# Tuning a minibinder against an InsQ/TnpB endonuclease

The target was an RNA-guided endonuclease of the InsQ/TnpB family from Acetobacter pasteurianus.

Target sequence: MKIQKAHVVRLYPSLTQEEFLCQIGGATRFLWNLALEQRQTWGQRHGLNRFSQSKELTQLRSEVDWLKACPSQVLQQVLSDLERAFRNFFARRAGFPKFRKKSRGDSFRFPDGKSALYERLTRNGGRLKLPKLGWVRFRGWRSIPGVIRNVTVRCDAGQWY

Starting minibinder: MEIKKALAYYEDDDGNERAAEVEVEVPKTDNPSLTHFIILAKARKKVIEKYGDDFRSLVKILD

In silico complex, binder last:
């Protein structure tokens, strides 16, 4: 049995990369709240789930510019995370999913589709290639065993991790 | 494209719930779920742009 370990690093995005990360944060929060509302209103009568909303996401992105610029795999992960939140609620492992607020900081995930590319550049830092962001510098890394499967990005007090 | 009206509920700076009527353009589709999704998205976007990013209330679609 293998134990997966999370490695936390600090990101040092360029100004342009930081602007895009902020846009992704806003888009993922927007989609989470939107999809939650649809399930609460329309979905109660018609039985929505992750697959229904996932299939419709392509058309939705073409109608809403805030979603069009965001990497589609990140948005699909939002819908997957919402489905998991509902499963946990119905299994009584968690409360009802809550709307997300900008003031609580944004968090989003690039899911496992292929191994993330990374390079060590210094003793404790390197760069990580992310979809539509290019190479993003990071520090606080000593070693990463094996393959990076997914990357979670969050903003905490104006810092990126 | 057709015009849809919606009533959006939001919370103002004092914590009071308020309502705003918004109009959105949506494409004609054969999928009611998708049409609903698009109406909600465009209505929520307009409310956020006008009243702030801290949108807290549900959107009611009008006839």
């Amino acid at each position: 049995m293998k134990i997966q370990k999370a490695h936390v690093v600090r990101l040092y995005p360029s100004l342009t990369q930081e602007e895009f990360l902020c846009q992704i944060g806003g888009a993922t929060r927007f989609l989470w709240n939107l999809a939650l509302e649809q399930r609460q209103t329309w979905g109660q009568r018609h039985g929505l789930n992750r697959f229904s909303q996932s299939k419709e996401l392509t058309q939705l992105r073409s109608e809403v510019d805030w979603l069009k610029a965001c990497p589609s795999q990140v948005l699909q992960q939002v819908l997957s995370d919402l489905e998991r939140a509902f499963r946990n609620f119905f299994a009584r492992r968690a409360g009802f999913p809550k709307f997300r607020k900008k003031s609580r900081g944004d968090s989003f995930r690039f899911p496992d589709g292929k191994s993330a590319l990374y390079e060590r550049l210094t003793r404790n830092g390197g760069r990580l290639k992310l979809p539509k962001l290019g190479w993003v510098r990071f520090r606080g890394w000593r070693s990463i065993p094996g393959v990076i499967r997914n990357v979670t990005v969050r903003c905490d007090a104006g810092q990126w991790y | 494209m057709e015009i849809k009206k919606a009533l959006a509920y939001y919370e103002d700076d004092d914590g009071n719930e308020r309502a705003a009527e918004v109009e959105v353009e949506v494409p004609k589709t054969d999928n009611p779920s998708l049409t609903h999704f698009i109406i909600l998205a465009k209505a929520r976007k307009k409310v956020i742009e006008k009243y702030g990013d801290d949108f807290r209330s549900l959107v009611k679609i009008l006839d």

Every structure and binding outcome here was predicted on a computer, and none was measured.

## Round 1: I38L and D63N

I38L and D63N together came out level with the starting design in the prediction. In the binder's helix, I38 had rested against target E63, and the similarly greasy leucine kept that contact while also reaching target L60. Binder loop position 63 had no lasting target contact in either form.

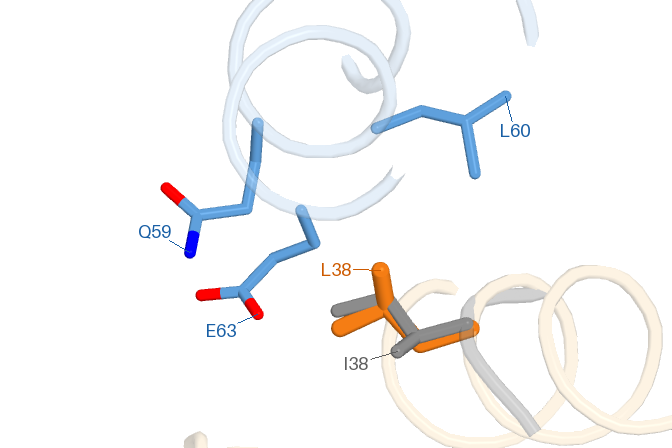
I38L near target Q59, L60 and E63, with the old side chain gray, the new one orange and target residues blue. The close-ups each come from a single predicted structure, whose polar contacts are dashed; the text counts only contacts that most of the models share.

## Round 2: A41G and L58R

Changing A41G and L58R left the prediction about where it was. Helix residue A41 had sat against target F30 and L34, which glycine only grazed. On the binder's third strand, arginine gave up leucine's packing on target F99 and merely brushed target E37, despite its complementary charge. Both changes stayed out.

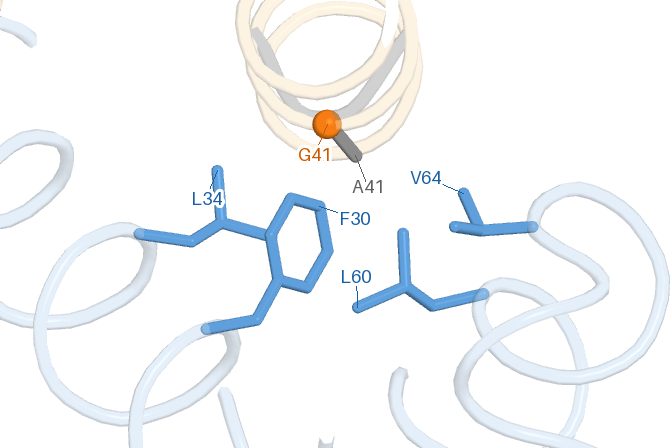
A41G beside target F30, L34, L60 and V64.

## Round 3: N31P and L40W

With N31P and L40W, the prediction was again a draw. Proline lost the binder loop's hydrogen bond to target E56. The bulky tryptophan kept leucine's contacts with target L34 and E37, trading Q38 for F30 and N33. The pose shifted, and binder E11 gained hydrogen bonds to target K102 and S103 while binder P27 and F37 lost contacts. Gains and losses may have cancelled.

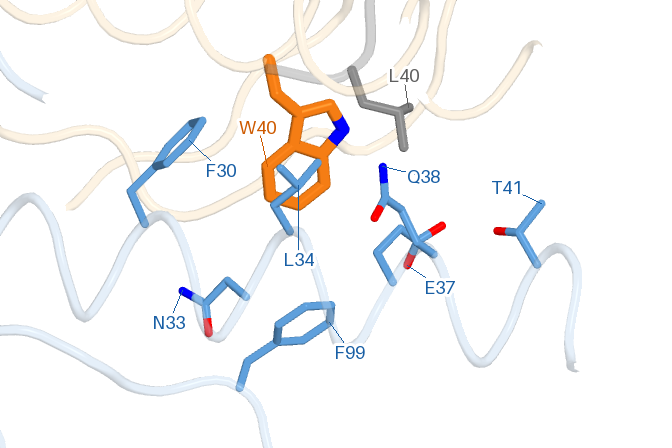
L40W among target F30, N33, L34, E37, Q38, T41 and F99.

## Round 4: E49M

E49M came out neither ahead nor behind. Glutamate and methionine both lay against target W66 from the binder's helix, suggesting that this contact needed no negative charge.

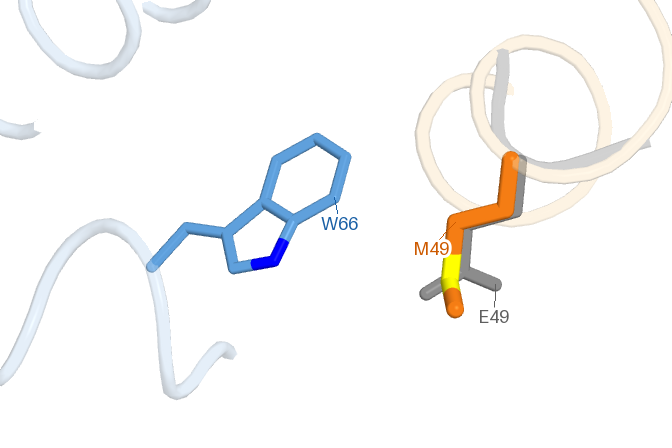
E49M next to target W66.

## Round 5: D53E

D53E also tied in the prediction, leaving the starting design as the current lead. The longer acid kept this loop's salt bridge to target R29 but stopped touching target K102, apparently at little cost.

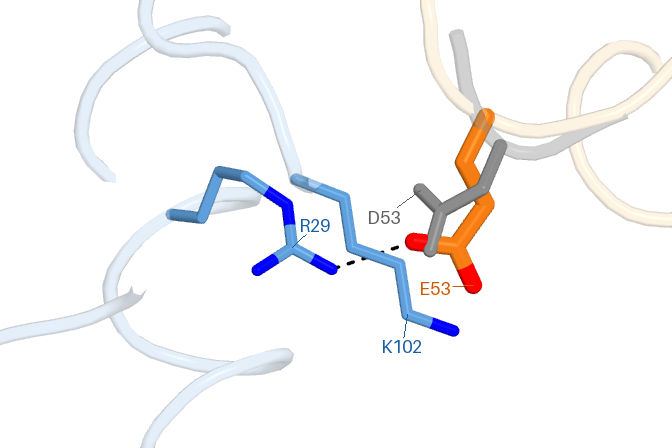
D53E with target R29 and K102.

## Round 6: H36N, I39T, L58Y and V59I

H36N, I39T, L58Y and V59I came out ahead in the prediction and became the current lead. Histidine had packed against target Q38 and W42; asparagine stayed on W42 and used its amide to hydrogen-bond to Q38. Binder position 39 had no stable contact before or after.

On the strand, Y58 only skimmed target E37, where leucine had packed on E37 and F99, and I59 preserved valine's packing and backbone hydrogen bond to E37. The new bond to Q38 was a plausible contributor, but the four changes shared the credit.

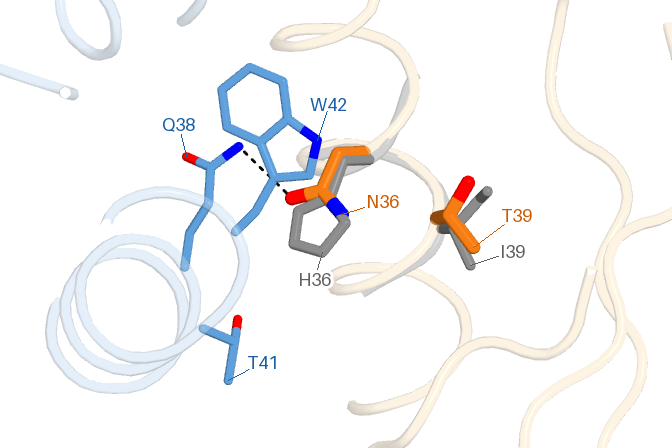
H36N and I39T near target Q38, T41 and W42.

## Round 7: N36L

N36L fell far behind the current lead in the prediction. Leucine still touched target W42 but could not hydrogen-bond to target Q38, and neighboring binder F37 exchanged target Q53 for E56. Since histidine had also been tolerated here, the position seemed to need a polar side chain facing the glutamine.

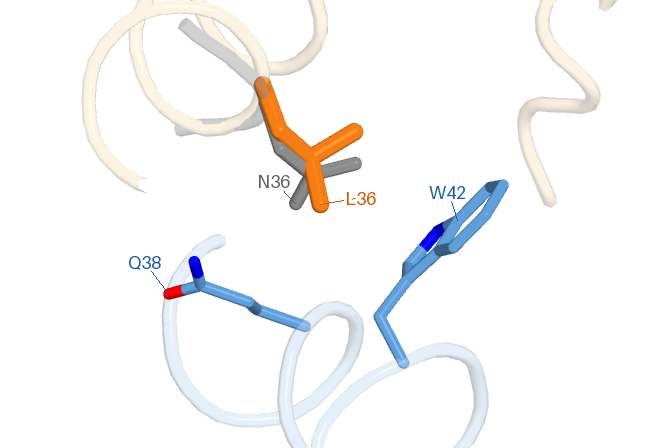
N36L beside target Q38 and W42.

## Round 8: P27A and K45Y

The prediction put P27A with K45Y behind. Alanine lost the loop proline's contact with target E63. In the helix, lysine had laid its carbon chain across target F30 and W66 and formed a salt bridge with target D65, whereas tyrosine kept only W66. Binder N31 also lost its bond to target E56. Either change could have been responsible.

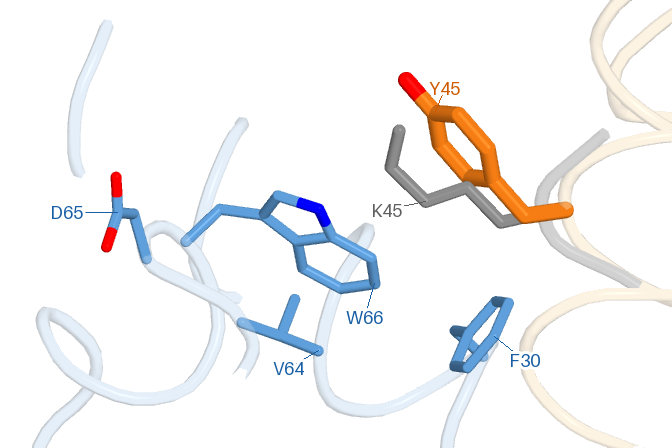
K45Y with target F30, V64, D65 and W66.

## Round 9: Y10F and I38L

Y10F and I38L came out behind in the prediction. Binder position 10, on the first strand, held no contact either way, and L38 again added target L60 to E63. Elsewhere, binder Y58 reached target F99, while binder R56 approached the likewise positive target K101. That repulsion may have mattered, though the starting design had it too, so the cause remained unclear.

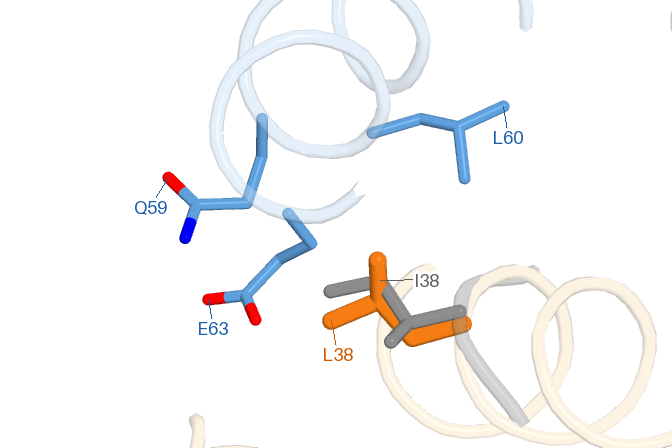
I38L near target Q59, L60 and E63.

## Round 10: S33T and L40F

S33T plus L40F landed far behind in the prediction. Threonine kept serine's backbone hydrogen bond to target Q38 but lost the bond to target E56, instead bonding to target W42 and touching L48. Phenylalanine packed on target E37 where leucine had met Q38, and binder F37 lost target Q53. The extra bulk may have unsettled the helix, though neither change was tested alone.

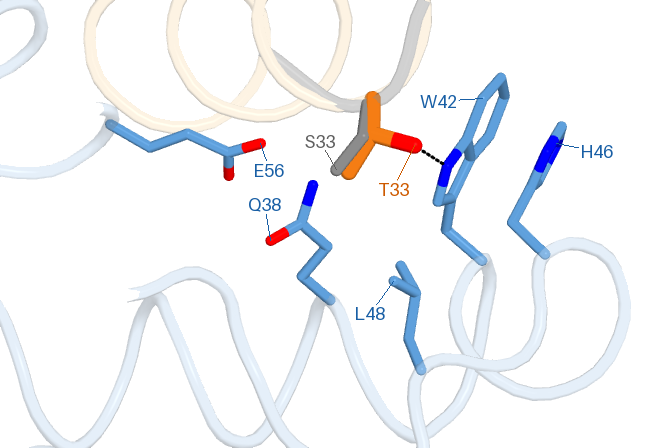
S33T among target Q38, W42, H46, L48 and E56.

## Round 11: F37R

F37R came out far behind, and the prediction could no longer place the binder reliably. Phenylalanine had nestled among target L34, A35, Q38, Q53 and L60. Replacing that ring with a flexible, charged chain in a partly greasy pocket probably removed a central anchor.

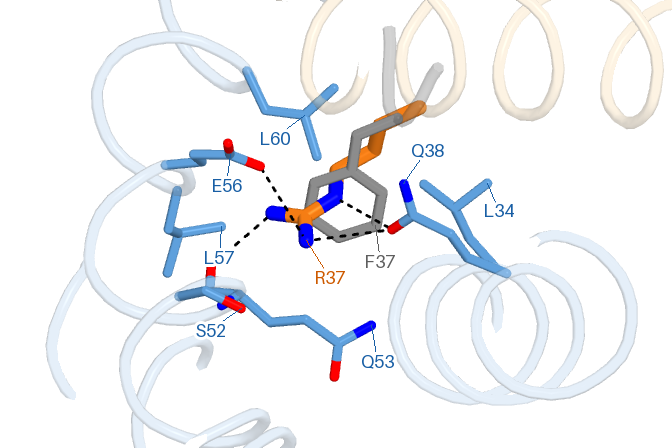
F37R surrounded by target L34, Q38, S52, Q53, E56, L57 and L60.

## Round 12: S57M

S57M moved ahead in the prediction and was carried forward. Neither serine nor methionine had a lasting target contact from this strand position, and binder D54 stopped packing on target K101. The contacts did not explain the gain.

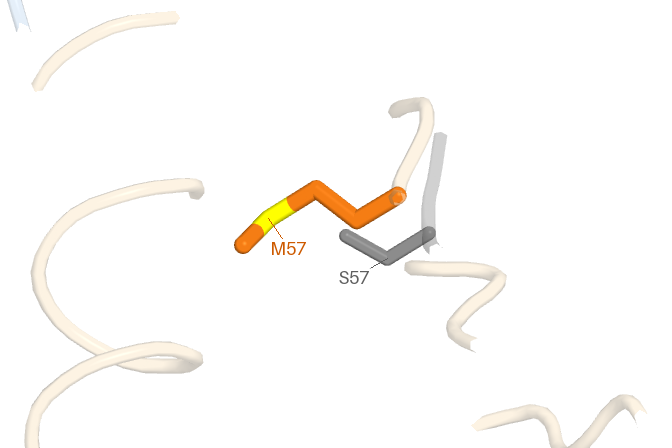
S57M, with no target residue close enough to draw.

## Round 13: L7I and R56D

L7I and R56D came out ahead in the prediction, giving a new current lead. Binder position 7, on the first strand, made no steady contact either way. Nor had loop residue R56, but aspartate settled against target F99. Nearby, binder Y58 now packed on target E37 and F99 and hydrogen-bonded to Q40. An acid may have suited the neighborhood of target K101 better than arginine, although L7I could also have contributed.

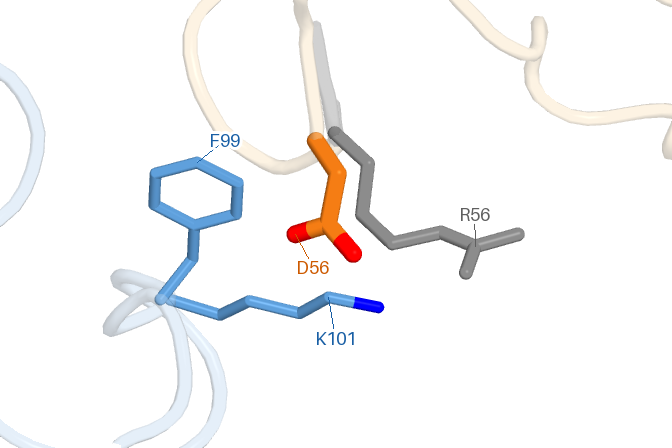
R56D near target F99 and K101.

## Round 14: K45R, E49R, D54E and D56N

Together, K45R, E49R, D54E and D56N dropped behind in the prediction. R45 kept lysine's contacts with target F30, D65 and W66, while R49 only grazed D65 and W66, where glutamate had packed on W66. E54 retained aspartate's hydrogen bonds to target K102 and S103 and added packing, and N56 stayed on target F99. With so much preserved, the looser contact at 49 or the loss of negative charge were possible causes.

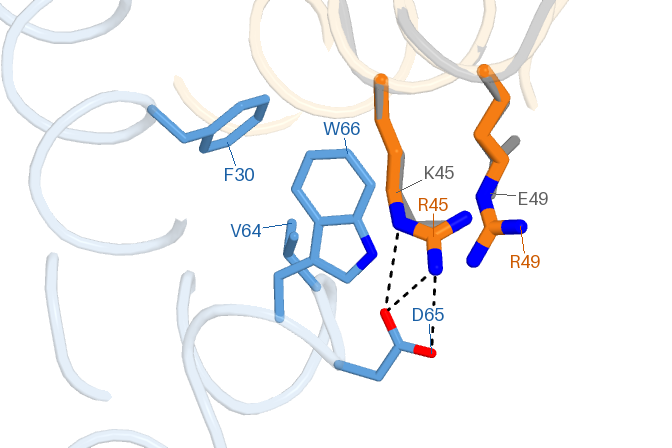
K45R and E49R with target F30, V64, D65 and W66.

## Round 15: Y58H

Y58H finished even with the current lead and was not kept. Tyrosine had packed on target E37, Q40 and F99 and hydrogen-bonded to Q40, whereas the smaller histidine just brushed E37. Those contacts therefore seemed dispensable.

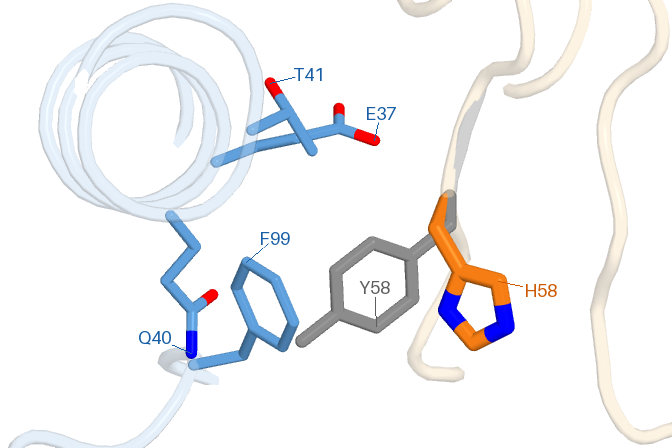
Y58H near target E37, Q40, T41 and F99.

## Round 16: I38A, R44K, K45I and D54L

I38A, R44K, K45I and D54L ended up far behind in the prediction. Alanine lost isoleucine's contact with target E63, while K44 preserved arginine's salt bridge to target E37. I45 still packed on target F30 and W66 but could not pair with D65, and L54 lost the hydrogen bonds to target K102 and S103. Several polar links vanished at once, so no single change could be blamed.

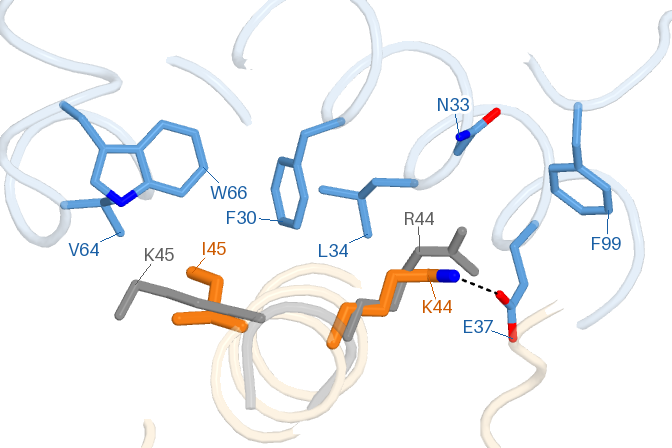
R44K and K45I among target F30, N33, L34, E37, V64, W66 and F99.

## The design and its lessons

The best design came from round 13 and carried L7I, H36N, I39T, R56D, S57M, L58Y and V59I. It came out far ahead of the start, with a confidently predicted interface.

Final sequence: MEIKKAIAYYEDDDGNERAAEVEVEVPKTDNPSLTNFITLAKARKKVIEKYGDDFDMYIKILD

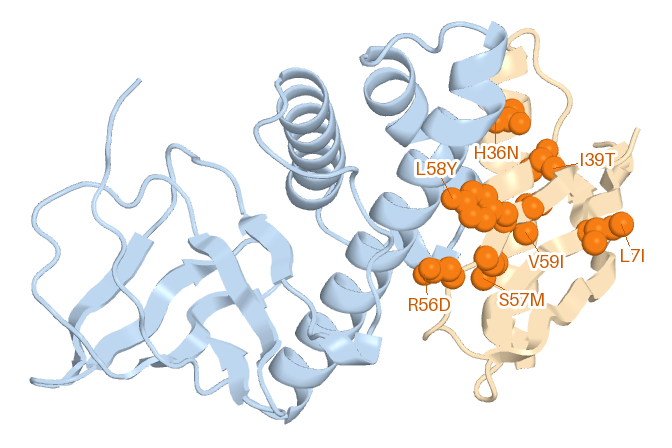
The final complex, with the target pale blue, the binder pale orange and changed side chains as orange spheres.

The predictions favored a binder helix anchored by an aromatic F37 near target L34 and L60, and a polar N36 bonding to target Q38. Those two positions had the clearest evidence. Less directly, the predictions favored a small S33 bonding to target E56 and a positive residue at 45 spanning target F30, W66 and D65. Binder K42 and R44 supplied further salt bridges to target E63 and E37.

Beyond the helix, the preferred design placed acids at binder 53, 54 and 56, by target R29, K102 and F99 respectively, and a backbone hydrogen bond from binder 59 to target E37. Methionine at binder 57 helped for unexplained reasons, while 58 was permissive. The predictions argued against a charge at binder 37, a greasy residue at 36, and combinations that stripped away the surrounding salt bridges and hydrogen bonds.